# Shaping a minibinder against a cyanobacterial DUF1508 protein

The target is a DUF1508 domain-containing protein from Cyanophyceae, and the sequence used here may be just one domain of it.

Target sequence: MPDKIHLILHLGEKLDHLLIVMHRENQGWLFRLVDSEGKILQEQTGFKQAIAAEEQGKQWLSEYLYSL

Starting binder, 77 residues: NKILVKKLKLARLSSLAVIQMMPESPDKKRLLARYKRVVAEMKKDPKKRKKYYKLFQEILNEAAKLDGSDFKVKDEN

Here is the predicted structure of the unmutated complex.
Amino acid sequence: MPDKIHLILHLGEKLDHLLIVMHRENQGWLFRLVDSEGKILQEQTGFKQAIAAEEQGKQWLSEYLYSL
Amino acid sequence: NKILVKKLKLARLSSLAVIQMMPESPDKKRLLARYKRVVAEMKKDPKKRKKYYKLFQEILNEAAKLDGSDFKVKDEN
Repeated sequence: MPDKIHLILHLGEKLDHLLIVMHRENQGWLFRLVDSEGKILQEQTGFKQAIAAEEQGKQWLSEYLYSL
Repeated sequence: NKILVKKLKLARLSSLAVIQMMPESPDKKRLLARYKRVVAEMKKDPKKRKKYYKLFQEILNEAAKLDGSDFKVKDEN
């Protein structure tokens, strides 16, 4: 597989969002956020470490949910 | 009952997410077809939540084995 999954984290107060942390060949670490319907809300690449992608994904989702 | 409903939703979402990341293959097609059949059955008879939870977990487990990844699935914190 071109993307290698490292972590699937269930987020949100209803545990209805997914944060997927993966390594993509030639693009480094990335996160992908998925809503309860399976829609990709956000994806960012280029992190040097898996934990950096995870922390930025959590931050992004927190801000997104707060703005609603 | 709230716990089972949440577990079912998470199992469904996690299984779909892993299937969607698979490269195009007969295995991807087969797993997606299984996923769709469970969803269709769930719409017809939504009361059998434990059954669907187990079916989605079986799909997730097989997708993870085919991926060859040693990944973790965790709740927040």

The site is mostly a β-sheet and its adjoining loops. One target strand, running through Ile5, His6, Ile8 and His10, pairs with a short strand near the binder's C-terminus. The binder's first helix lies across the sheet, reaching the target's Asp16, Leu18, Ile20 and Ser36.

All structures and binding effects described here come from computer prediction, with no laboratory measurement behind them. Each round makes one change to the template, meaning the best binder so far.

## The first helix and the loop beside the sheet

Round 1. What is your verdict on R12I: tighter, looser or the same predicted binding?

Result: Looser. The binder's Arg12 only grazes the target's Ser36, yet with isoleucine there the complex has no reliable pose. So faint a contact does not explain the loss, and the new contacts cannot be read. Arg12 stays.

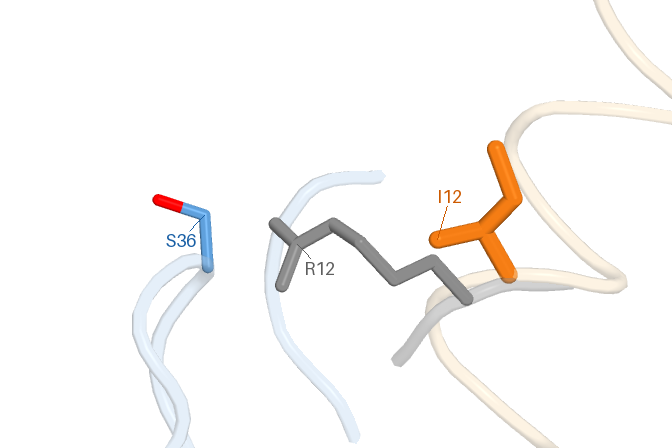
R12I near the target's Ser36, with the old side chain gray, the new one orange and target residues blue. Dashes in these pictures mark polar contacts in a single prediction; only those that persist from model to model count as bonds in the text.

Round 2. Can S14V be regarded as beneficial for engaging the target?

Result: Yes, it is predicted to help. Ser14, in the binder's first helix, hydrogen-bonds to the target's His10. Valine gives up that bond and rests against the target's Ile8 and Leu18. Covering these nonpolar side chains is probably worth more than the polar contact. S14V enters the template.

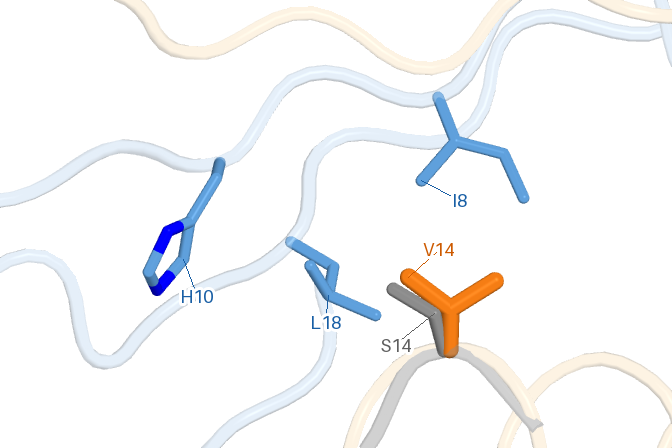
S14V with the target's Ile8, His10 and Leu18.

Round 3. Does Q20N push the binder's affinity up or down?

Result: Neither direction, the prediction suggests. The binder's Gln20 lies against the target's Gly38, which the shorter asparagine hardly reaches. The binder's Ser69 also loses a hydrogen bond to the backbone of the target's Ile5. Neither loss seems costly here, but without a gain the template keeps Gln20.

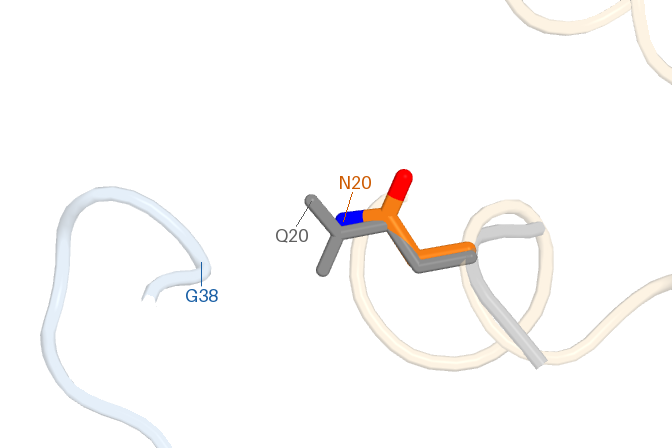
Q20N beside the target's Gly38.

Round 4. Would you expect tighter, looser or the same binding from S69V?

Result: About the same, as modelled. Ser69, in the loop before the binder's strand, touches the target's Ile5 and hydrogen-bonds to its backbone. Valine keeps only the packing, and the binder's helix sheds contacts with the target's Leu18 and Gly38. The larger nonpolar side chain may make up for the missing bond. Ser69 remains.

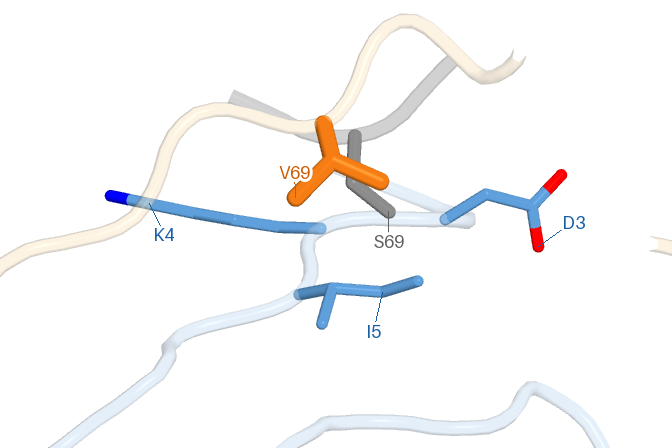
S69V with the target's Asp3, Lys4 and Ile5.

Round 5. Is L13V beneficial for engagement of the target?

Result: No, it is predicted to be inconsequential. Leucine and valine at this binder helix position both meet the target's Leu18 and Ser36, so the smaller side chain apparently covers enough of the same surface. The template keeps Leu13.

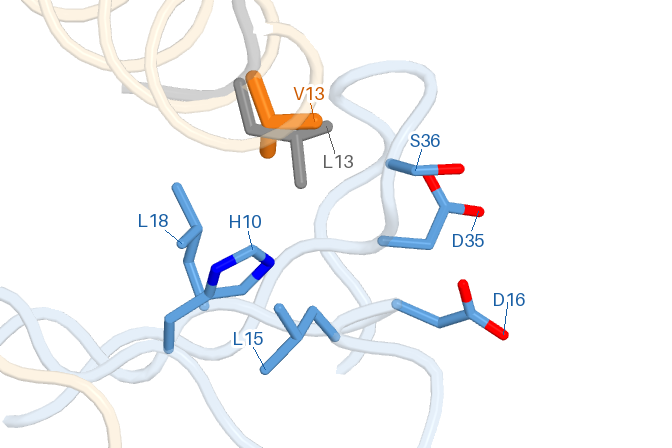
L13V among target residues including Asp16, Leu18 and Ser36.

Round 6. In your opinion, does K9R move affinity up or down?

Result: Up, by prediction. The binder's Lys9 hydrogen-bonds to the backbone of the target's Lys14, whereas arginine forms a salt bridge with the target's Asp16. Its flat guanidinium group suits a carboxylate partner, which plausibly explains the gain. The binder's Asn77 also picks up a hydrogen bond to the target's His10. K9R is carried forward.

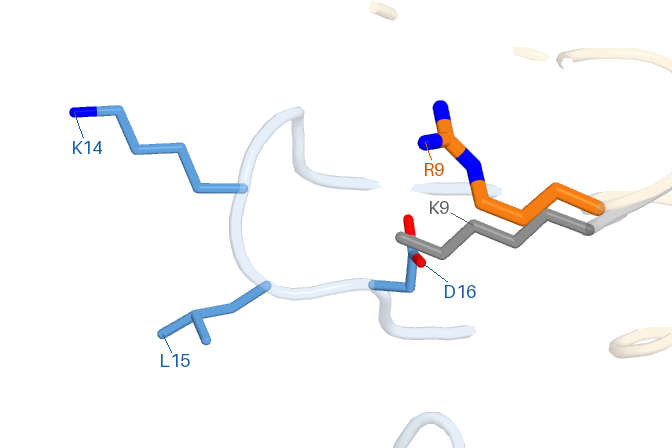
K9R with the target's Lys14, Leu15 and Asp16.

## The loop leading into the binder's strand

Round 7. What is your verdict on F71M: tighter, looser or the same?

Result: Much looser, in the prediction. The binder's Phe71 sits against the target's Ile5, His6 and Ile8. Methionine reaches both isoleucines but misses His6, and the bond from the binder's Asn77 to the target's His10 disappears. A flexible chain seems a poor substitute for a broad, rigid ring. Phe71 stays.

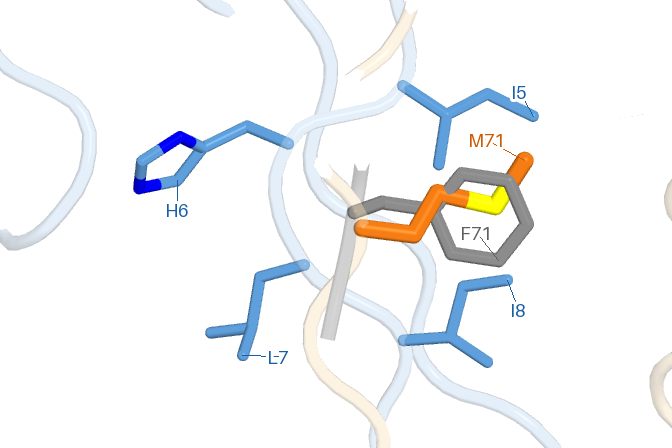
F71M along the target's Ile5, His6, Leu7 and Ile8.

Round 8. Does F71E count as beneficial for engaging the target?

Result: No, it is predicted to be highly detrimental. Glutamate loses both target isoleucines and merely brushes His6. The whole binder shifts, its helix trading contacts at the target's His10, Asp16 and Ser36 for others at Leu18, Ile20 and Arg32. A charged group is probably unwelcome on this largely nonpolar patch. The change is dropped.

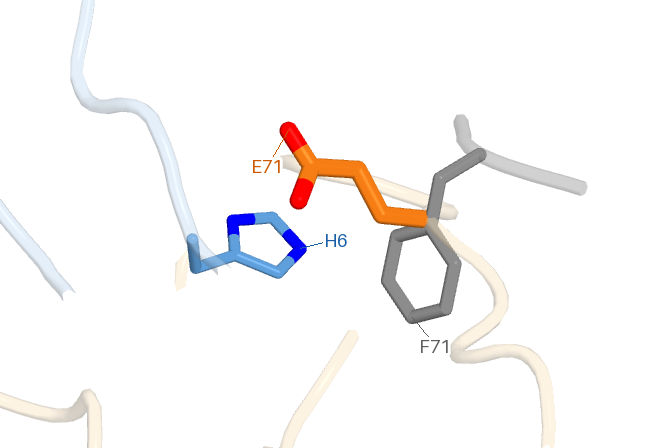
F71E near the target's His6, with the old binder laid onto the new pose.

Round 9. Which way does F71L push affinity, up or down?

Result: Sharply down, as computed. Like methionine, leucine keeps the target's Ile5 and Ile8 but loses His6, and the binder's Asn77 again lets go of the target's His10. Together, these substitutions suggest that being hydrophobic is not enough, and that the ring's size and flat shape matter. The template retains Phe71.

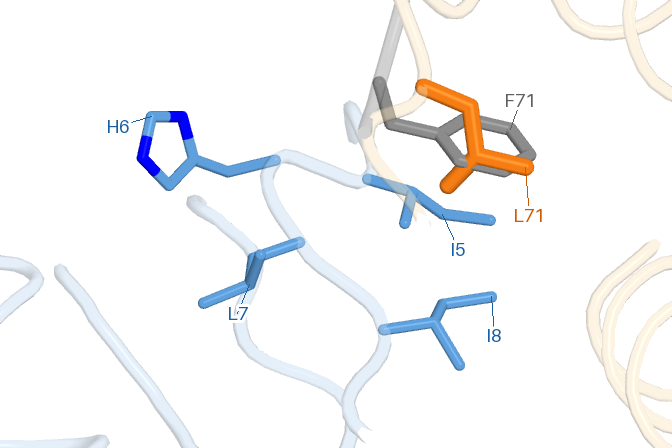
F71L with the target's Ile5, His6, Leu7 and Ile8.

Round 10. Tighter, looser or the same: how do you judge S69A?

Result: Looser predicted binding. Alanine keeps neither the serine's hydrogen bond nor its packing against the target's Ile5, and finds no other stable partner. Since valine was tolerated, this binder position seems to need some hold on Ile5, though not necessarily a polar one. Ser69 is kept.

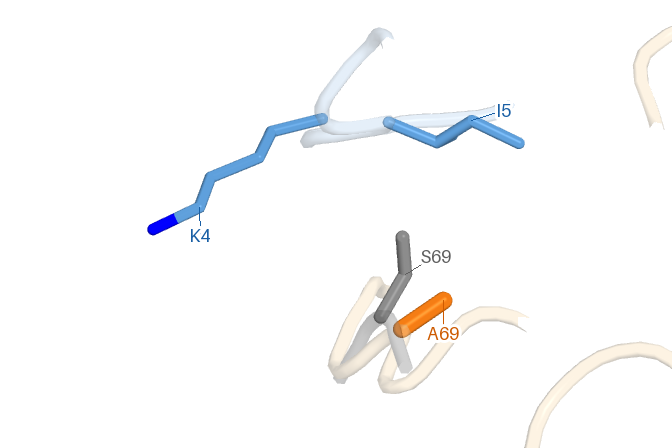
S69A beside the target's Lys4 and Ile5.

## Polar residues around the rim

Round 11. Can R9Q be considered beneficial for engaging the target?

Result: No, it is predicted to be detrimental. Glutamine swaps the salt bridge with the target's Asp16 for a hydrogen bond to the backbone of its Leu15. The binder's Asn77 also leaves the target's His10 and Gly12. Lysine and glutamine both settle for backbone bonds, so arginine's advantage likely lies in pairing with Asp16. Arg9 stays.

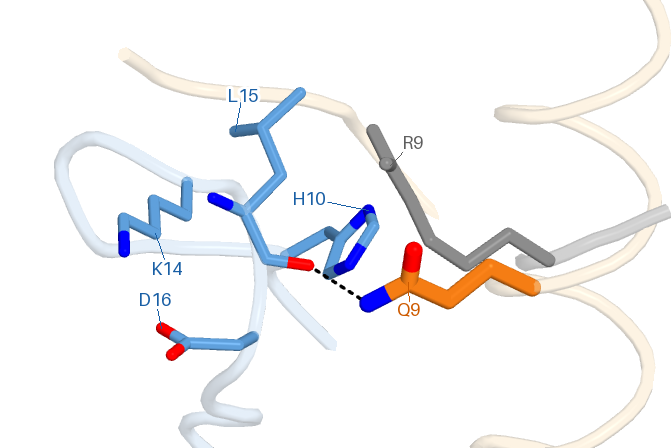
R9Q with the target's His10, Lys14, Leu15 and Asp16.

Round 12. Would you say D67Q pushes affinity up or down?

Result: Up, by a large predicted margin. Asp67, in the binder's third helix, scarcely touches the target's Asp3 and Ile5. The longer glutamine hydrogen-bonds to the backbone of Asp3 and leans on Ile5. It also removes a negative charge near an acidic target residue, which may add to the benefit. D67Q joins the template.

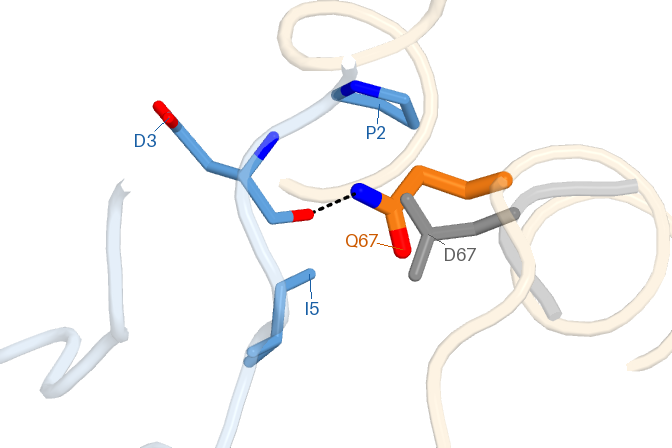
D67Q with the target's Pro2, Asp3 and Ile5.

Round 13. What is your verdict on E76W: tighter, looser or the same?

Result: Far looser, according to the prediction. Glu76, just past the binder's strand, contacts the target's Leu9 and forms a salt bridge with its Lys58, despite the like charge of the target's Glu54 nearby. Tryptophan keeps the backbone hydrogen bond to the target's His10 and touches Leu11, Lys58 and Leu61, but loses the salt bridge and Leu9. The binder's Asp75 and Asn77 lose contacts too, so its bulk may disturb the tail. Glu76 remains.

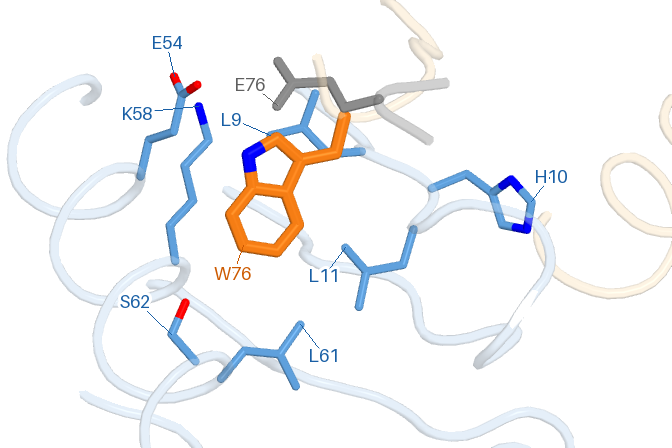
E76W among target residues including Leu9, Leu11, Glu54, Lys58 and Leu61.

Round 14. Is E76I beneficial for engagement of the target?

Result: No, the computed effect is detrimental, though less so than with tryptophan. Isoleucine preserves the backbone bond and the contact with the target's Leu9, and adds its Leu11. Both replacements give up the salt bridge to the target's Lys58, which suggests that this charge pair outweighs extra nonpolar contact. The template keeps Glu76.

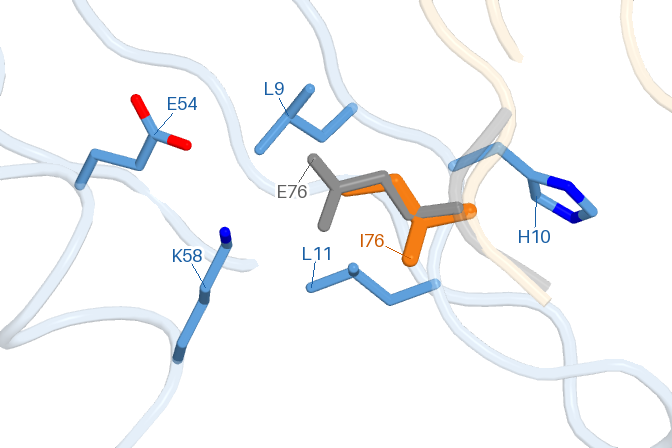
E76I with the target's Leu9, His10, Leu11, Glu54 and Lys58.

## Along the first helix

Round 15. Do you think V14T sends affinity up or down?

Result: Steeply down, as modelled. Threonine resembles valine in shape, with a hydroxyl in place of one methyl. It still meets the target's Ile8 but loses Leu18, and the salt bridge from the binder's Arg9 to the target's Asp16 breaks. With serine also inferior to valine, this spot appears to favor a wholly nonpolar side chain. Val14 stays.

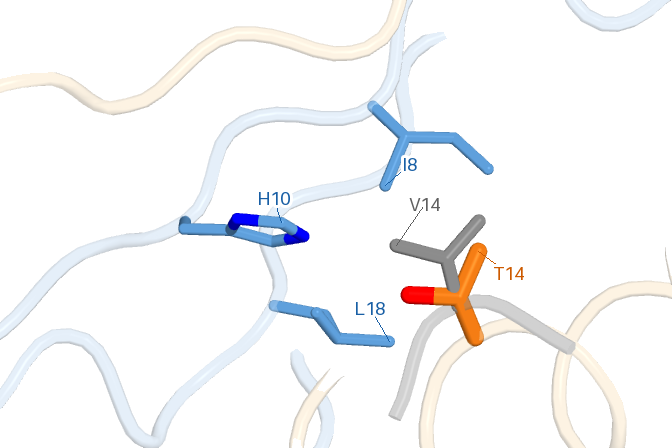
V14T with the target's Ile8, His10 and Leu18.

Round 16. How would you call M21A: tighter, looser or the same binding?

Result: Tighter, by prediction. The binder's Met21 touches the target's Ile5, Ile20 and Met22, and alanine retains only Ile5. However, the binder's Ala17 now meets the target's Ile20, and its Leu16 reaches the target's Gly38. Removing bulk may let the helix settle better against the sheet. M21A is carried forward.

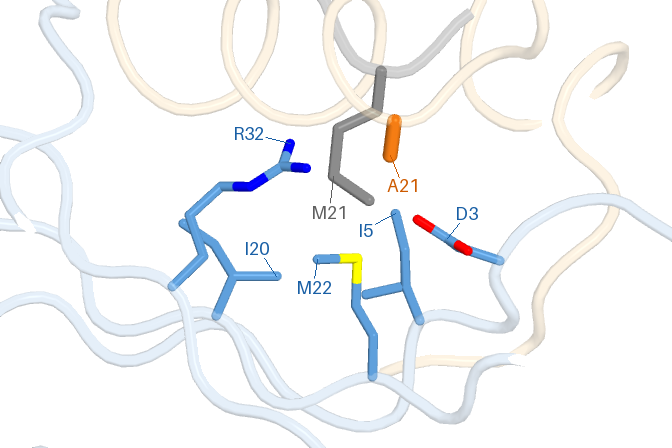
M21A among target residues including Ile5, Ile20 and Met22.

Round 17. Can K6Q be regarded as beneficial for engaging the target?

Result: No, it is predicted to be detrimental. Neither lysine nor glutamine at this binder position makes lasting contact with the target. The binder's distant Glu76 slips off the target's Leu9, but the contacts offer no clear explanation. Lys6 is kept.

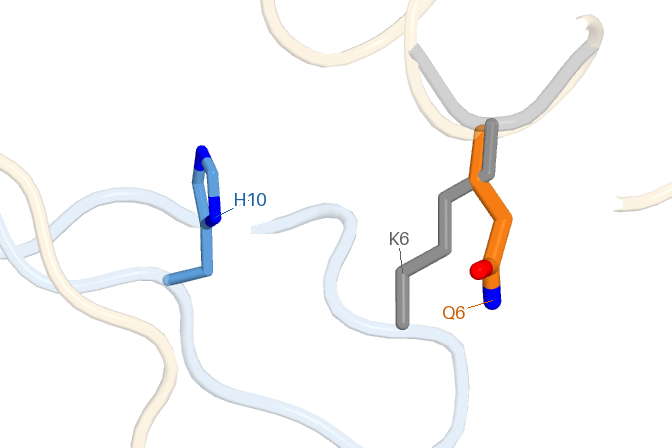
K6Q shown with the target's His10.

## The complex as a whole

The best design carries K9R+S14V+M21A+D67Q. It is predicted to bind far better than the starting binder, and its interface is modelled with confidence.

Final sequence: NKILVKKLRLARLVSLAVIQAMPESPDKKRLLARYKRVVAEMKKDPKKRKKYYKLFQEILNEAAKLQGSDFKVKDEN

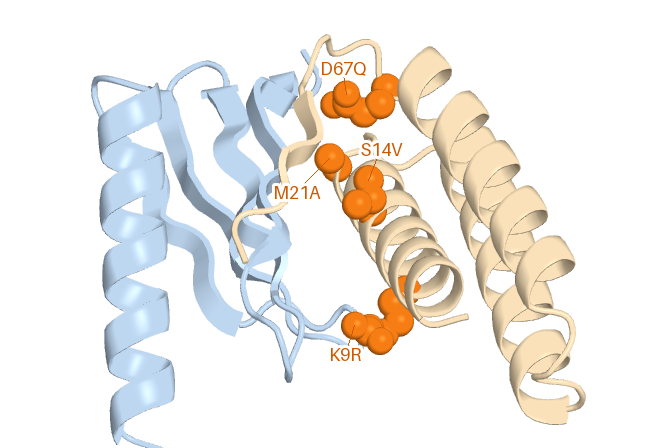
The whole final complex, with the target pale blue, the binder pale orange and side chains that differ from the start as orange spheres.

The predictions favor a binder that pairs with the target's strand through backbone hydrogen bonds, from binder positions 72, 74 and 76 to Ile8 and His10, and covers the nonpolar sheet alongside. That cover works best with phenylalanine at binder position 71 over the target's Ile5, His6 and Ile8, valine at 14 against Ile8 and Leu18, and a small alanine at 21. Position 13 accepts leucine or valine, and position 20 glutamine or asparagine.

Around the rim, they favor well-placed polar partners: binder Arg9 for the target's Asp16, Glu76 for its Lys58, and Gln67 for the backbone of its Asp3. Binder position 69 should stay in touch with the target's Ile5, as serine and valine do.

The predictions argue against a hydroxyl at binder position 14, an aliphatic or charged residue at 71, and trading the rim's salt bridges for neutral contacts. They also favor keeping the binder's Lys6 and Arg12, whose replacement proves costly despite little direct contact with the target.